# Mutating a minibinder against a GNAT acetyltransferase

The starting design is a 92-residue minibinder that lays a strand along the edge of a sheet in its target, a GNAT family acetyltransferase from Actinoplanes.

Target sequence: MDQGGVLHIAYRGSEAVGFTVVVGAELVYLAVDPHSWGSGVGSALLAHVDAEARVAGFSELELWVIAGNERAIAVYERAGWTRTSNVKNGERRLVRQLTDD

Starting design: MKITFEDIKGKKYAVEVEKSDGFYRFTPIKSEDKEDDAKYFKEFIEFLAEAFKKLNKENRELAKKAFEQLEDEQLRKALITFLYLFGFLELN

Predicted complex (target, then binder):
């Protein structure tokens, strides 16, 4: 697997309801249509990112989120991401371990 | 399937699109001239981001025109609403 990037667009019917952008081992963007909040789209996107990364042979993913955005951090933590103590430019690094437990 | 775009400076971007259950997957098409795949993908995302943030009206219109030319109606509509999710296109 090379270290290029991938854009995933989640759709329901004929409309996009969310997307992710992953570059290397970093989740760079995650967005969900506000009308679809609470419907499981974000969880489905994160699970899809995990599955793709495992197939690609990555053992870990990372992301950076605004350090004070506790709502977003809670979403990632419920999806199995772990906050780290690493804060840079107002953003906190979260990691997702993909190795078998 | 392969999709190509061209920005206002004449630079062409090529991506491969795969459809699966509930997702469209976009990856850069590798070139024999040995350019880094991550660099190509970053440039594609930057082209879309300029269009998304309305920082380059011409690139926004080129992206919209390229998407409108796709024969797959479901894909076309998904890409237009994807641009809307960035708050960038006025949907017609």

The binder's G22, Y24 and F26, in and just before its third strand, form backbone hydrogen bonds with target Y11, I9 and L7. Its first helix rests F41 near target V21 and V23, and its third helix brings F82, L85 and F86 against target F19.

All structures and outcomes here are computed, not measured in an assay. Each mutant is made from and compared with the template, the best design so far. Mutated positions always belong to the binder.

## F to H at position 23, K to E at 77, F to L at 82

What follows from replacing two phenylalanines and reversing a charge?

Prediction: The mutant is less likely to bind, by the model, and has no reliable pose. In the template, F23 lies against target A10, L45 and H48, K77 against target S14, and F82 against target L7, I9 and F19. Polar histidine and smaller leucine may fill these largely nonpolar sites poorly.

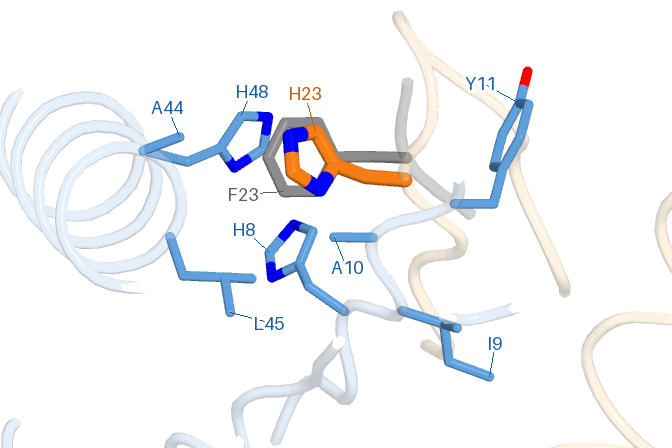
F to H at position 23, overlaid on the template's pose near target A10, L45 and H48, with the old side chain gray, the new one orange and target residues blue. Each close-up shows one of several predicted models, with close polar atoms joined by dashes; only those that persist from model to model count as bonds in the text.

## K to F at position 19, F to R at 23, A to G at 38

How do these strand and helix mutations fare?

Prediction: They are computed to be unfavorable, leaving the placement uncertain. K19 only grazes target Y11, and A38 touches target G4. Arginine puts charge into the site of F23 and glycine may loosen the first helix, though neither is tested alone.

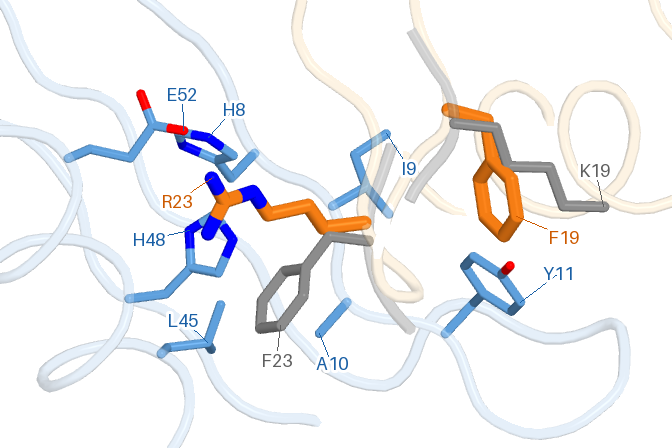
F to R at position 23 and K to F at 19, overlaid on the template's pose near target Y11, L45 and H48.

## F to I at position 23, I to V at 45

What if both replacements are smaller but still nonpolar?

Prediction: The pair is predicted to diminish binding, and no clear pose emerges. Isoleucine lacks the flat ring of F23, while valine shortens the side chain touching target V21. Shape may matter as well as hydrophobicity.

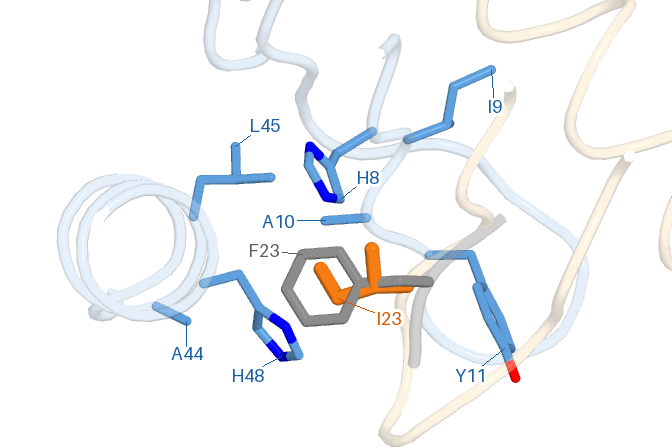
F to I at position 23, near target A10, L45 and H48.

## K to L at position 19, F to T at 41, L to R at 85

What happens with mutations in one strand and two helices?

Prediction: Binding is less likely, by the model, which cannot settle on a pose. F41 covers target G5, V6, L7, V21 and V23, probably too much surface for threonine. Arginine also brings charge where L85 meets target A16, F19 and D33.

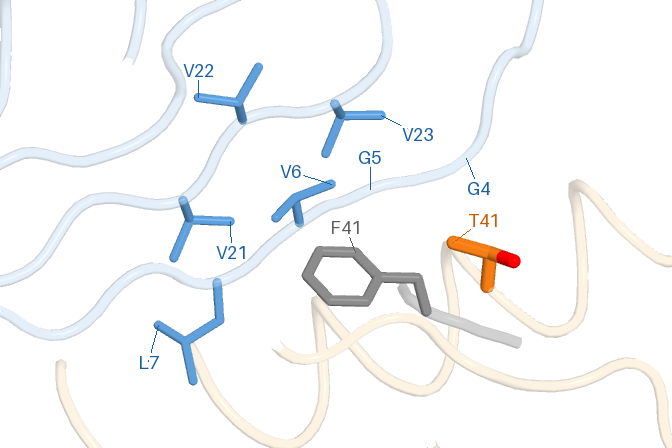
F to T at position 41, near target L7, V21 and V23.

## R to M at position 25

What does an uncharged side chain do on the pairing strand?

Prediction: This mutation is computed to be unfavorable, with no dependable pose. R25 lies along target V6 and H8 and forms a salt bridge with target E52. Methionine cannot make that bridge, a plausible cause.

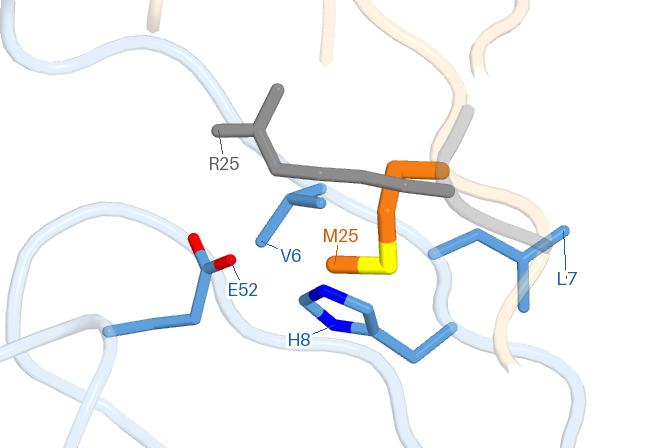
R to M at position 25, overlaid on the template's pose near target V6, H8 and E52.

## A to Q at position 38

How does a longer, polar side chain fare in the first helix?

Prediction: It is predicted to boost binding, and the mutant becomes the template. Alanine touches only target G4, whereas glutamine also reaches target V23. A slender, flexible side chain apparently fits this gap.

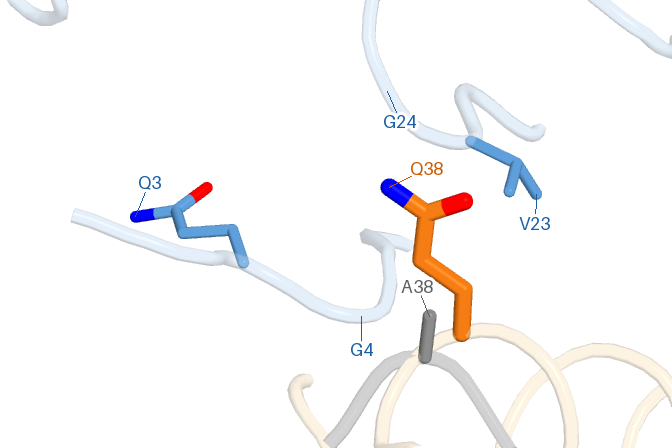
A to Q at position 38, near target G4 and V23.

## G to W at position 22, F to Y at 26, F to Y at 82

What comes of an added ring and two added hydroxyls?

Prediction: The mutant is far less likely to bind, by the model, and lacks a trustworthy pose. Tryptophan may distort the loop where G22 bonds to target Y11. The tyrosines bring polar groups toward nonpolar target L7 and I9.

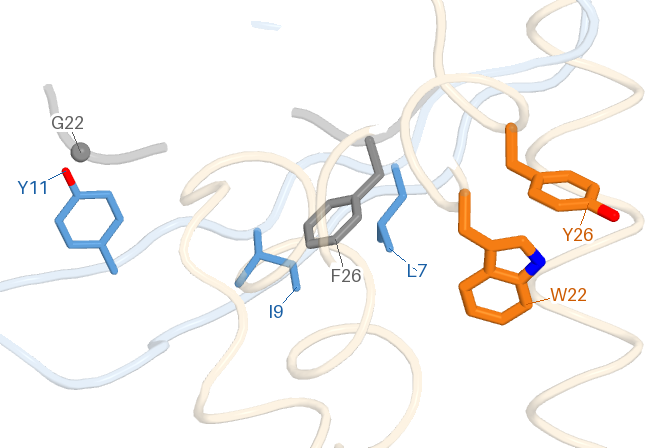
F to Y at position 26 and G to W at 22, overlaid on the template's pose near target L7, I9 and Y11.

## A to E at position 49, E to H at 90

What is the effect of changing the first helix and the tail?

Prediction: The pair is computed to be favorable and enters the template. Neither original residue steadily contacts the target, nor does H90, but E49 hydrogen-bonds to target Y29, which may explain the gain. Elsewhere, binder T81 gains a hydrogen bond to the backbone of target A16, and binder S20 loses its bond to target Y11.

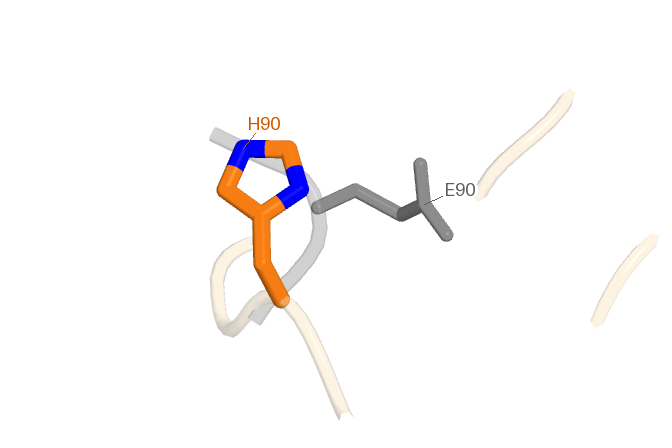
E to H at position 90, with no target residue close enough to draw.

## G to I at position 22, A to Y at 78, F to L at 86

What if two small residues grow and a large one shrinks?

Prediction: Expected binding diminishes sharply, and the pose is unresolved. G22 and A78 make backbone hydrogen bonds with target Y11 and S14, close approaches that bulk could obstruct. Leucine also removes the ring that F86 sets against target F19.

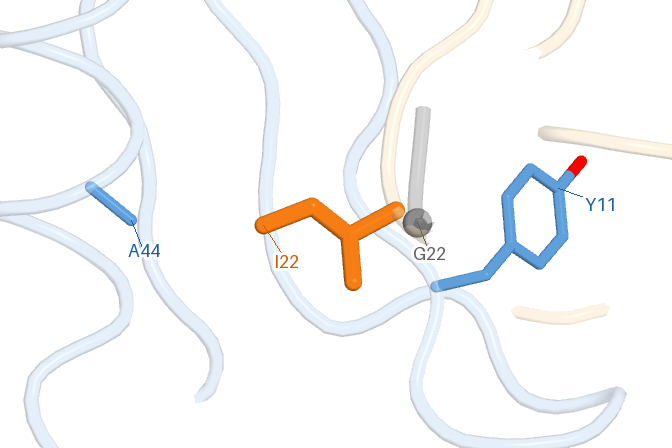
G to I at position 22, near target Y11 and A44.

## Y to M at position 24, L to E at 79, L to V at 85

How do mutations in the pairing strand and third helix combine?

Prediction: They are computed to be strongly unfavorable, with no convincing pose. Y24 pairs with target I9 and rests on target Y11, where methionine offers no ring. Glutamate may be poorly accommodated where L79 brushes target I9, and valine shortens L85, now touching only target D33.

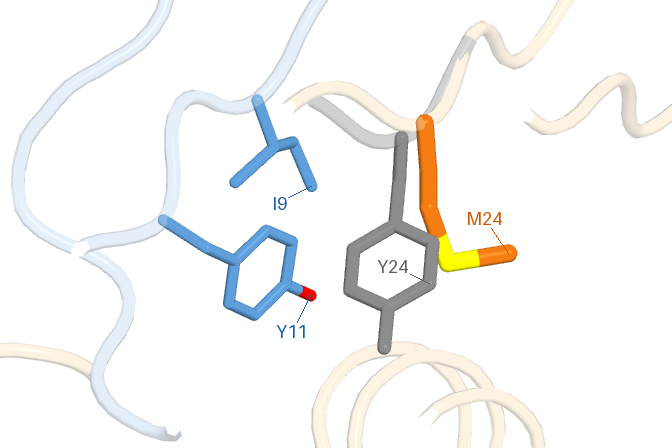
Y to M at position 24, near target I9 and Y11.

## K to I at position 53, L to I at 85

What do two isoleucines in helices do?

Prediction: The mutant is less likely to bind, by the model. Yet I85 extends its contacts from target D33 to A16, V17 and F19, and position 53 has no steady contact before or after. The contacts do not explain the loss.

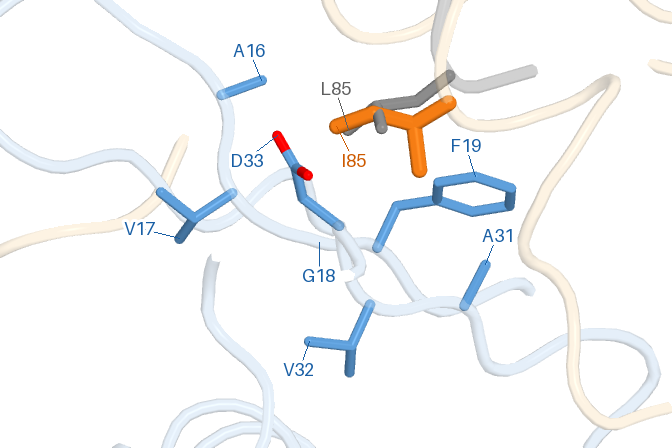
L to I at position 85, near target A16, V17, F19 and D33.

## G to A at position 22, Q to W at 38, K to E at 77

What results from an added methyl, a large ring and a reversed charge?

Prediction: Together they are predicted to diminish binding greatly, and the model cannot place the binder reliably. Tryptophan may overfill the gap by target G4 and V23. The loop at target Y11 may need glycine, and glutamate beside target S14 could also contribute.

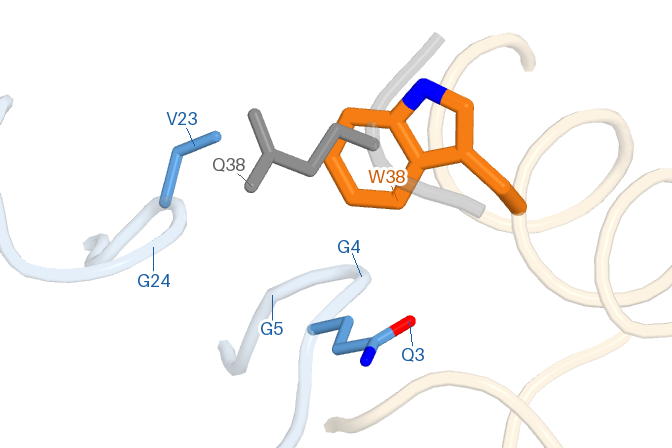
Q to W at position 38, overlaid on the template's pose near target G4 and V23.

## R to K at position 25, F to W at 26, F to L at 82

What if each residue keeps its broad chemical class?

Prediction: Binding is much less likely, by the model, with the pose in doubt. Lysine may not reproduce arginine's bridge to target E52. Tryptophan could crowd target L7 and I9, while leucine offers less cover over target F19.

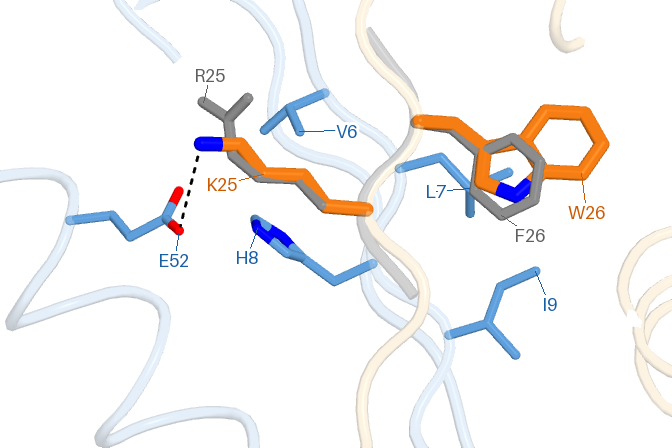
R to K at position 25 and F to W at 26, near target L7, I9 and E52.

## F to L at position 26, L to I at 85, G to A at 87

How do three nonpolar replacements fare?

Prediction: They are computed to be favorable, giving a new template. L26 keeps its backbone bond and packing with target L7 but loses target I9. I85 again spreads over target A16, V17 and F19, and binder K53 now touches target Y29. A87 makes no steady contact but may stabilize its helix. Since I85 also appears in a losing mutant, its own contribution is unclear.

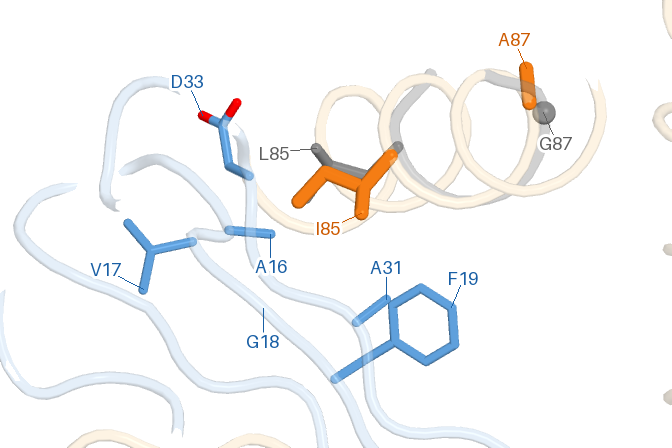
L to I at position 85 and G to A at 87, near target A16, V17 and F19.

## D to E at position 37, K to R at 42, L to R at 91

What follows from two charge-preserving swaps and a new charge in the tail?

Prediction: The combination is predicted to boost binding and is carried forward. Position 37 still skims target G4, position 42 still touches target V23, and position 91 has no steady contact. Binder H90 gains a hydrogen bond to target Y29 as K53 loses touch with it, so the benefit may be indirect.

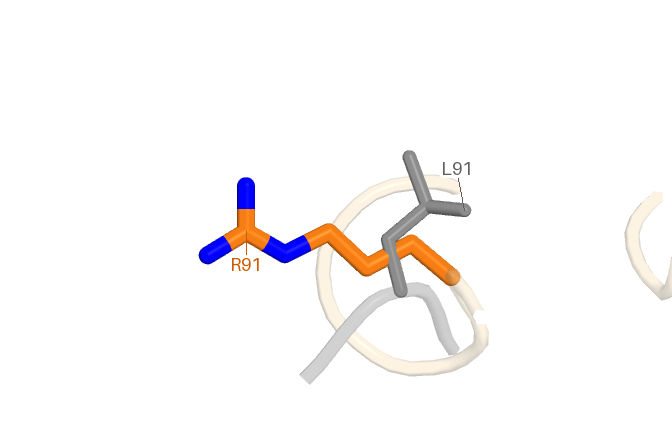
L to R at position 91, with no target residue close enough to draw.

## I to V at position 45, L to D at 79, I to E at 85

What do a shorter side chain and two acids do in the helices?

Prediction: The mutant is computed to be highly unfavorable and finds no stable placement in the model. E85 would put negative charge against target F19 and beside acidic target D33. Aspartate near target I9 and valine's shorter reach toward target V21 may add to the cost.

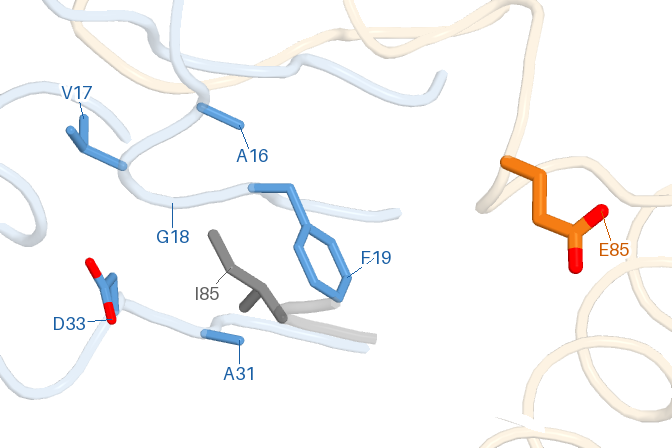
I to E at position 85, overlaid on the template's pose near target A16, F19 and D33.

## Y to F at position 13, F to V at 67, L to A at 89

What happens when three side chains are trimmed?

Prediction: This mutant is more likely to bind, by the model, and takes over as template. Positions 13 and 67 have no steady target contact. L89 touches target Y29, while A89 touches both Y29 and F19, perhaps letting the tail settle closer. Binder K53 and R91 meet target Y29, and N92 bonds to the backbone of target L27. Binder H90 leaves target Y29, and F88 leaves target P34.

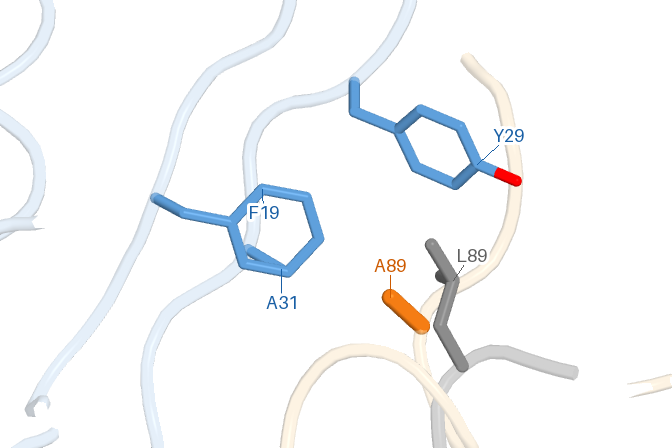
L to A at position 89, near target F19 and Y29.

## A to T at position 66, K to N at 77, T to S at 81

What is the effect of three small polar replacements?

Prediction: Computed binding is essentially unchanged, so the template stays. N77 still touches target S14, and S81 keeps both the contact with target E15 and the hydrogen bond to target A16. Position 66 remains without steady contact.

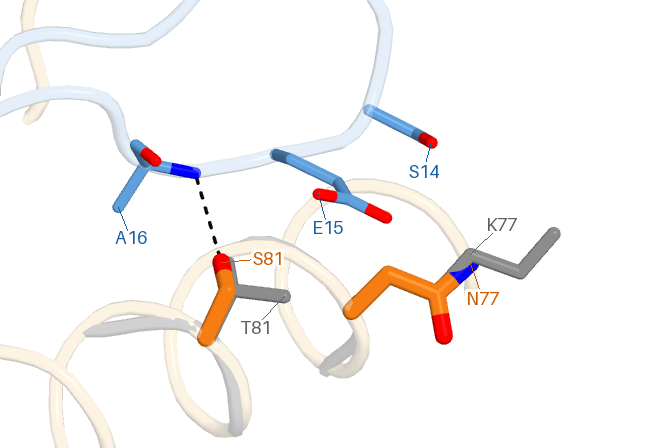
T to S at position 81 and K to N at 77, near target S14, E15 and A16.

## What this target wants from a binder

The best design is the template completed by the mutations at positions 13, 67 and 89. Its predicted interface is confident, and it is far more likely to bind than the start, by the model.

Final design: MKITFEDIKGKKFAVEVEKSDGFYRLTPIKSEDKEDEQKYFREFIEFLEEAFKKLNKENRELAKKAVEQLEDEQLRKALITFLYIFAFAHRN

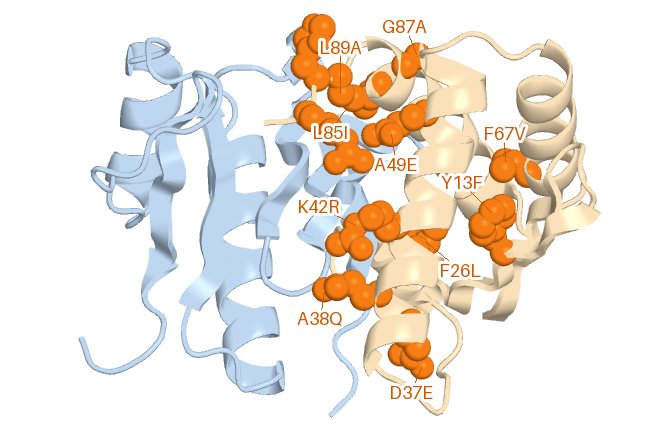
The final complex, with the target pale blue, the binder pale orange and side chains that differ from the start as orange spheres.

The predictions favor a strand paired with target L7, I9 and Y11, with glycine at binder position 22, rings at 23 and 24, arginine at 25 facing target E52, and leucine or phenylalanine at 26. Binder F41 and I45 cover the patch around target V21, with slender glutamine at 38 reaching target V23. Binder F82, I85 and F86 supply nonpolar cover for target F19. Around target Y29, the predictions favor a hydrogen-bonding glutamate at 49 and a small residue at 89. Positions 77 and 81 tolerate small polar side chains.

The predictions disfavor replacing G22 or F23, losing R25, larger rings at 26, tryptophan at 38, smaller side chains at 41, 45 and 82, and charge at 79 or 85. Only positions 25 and 38 are mutated alone, so the other preferences are inferred from combinations.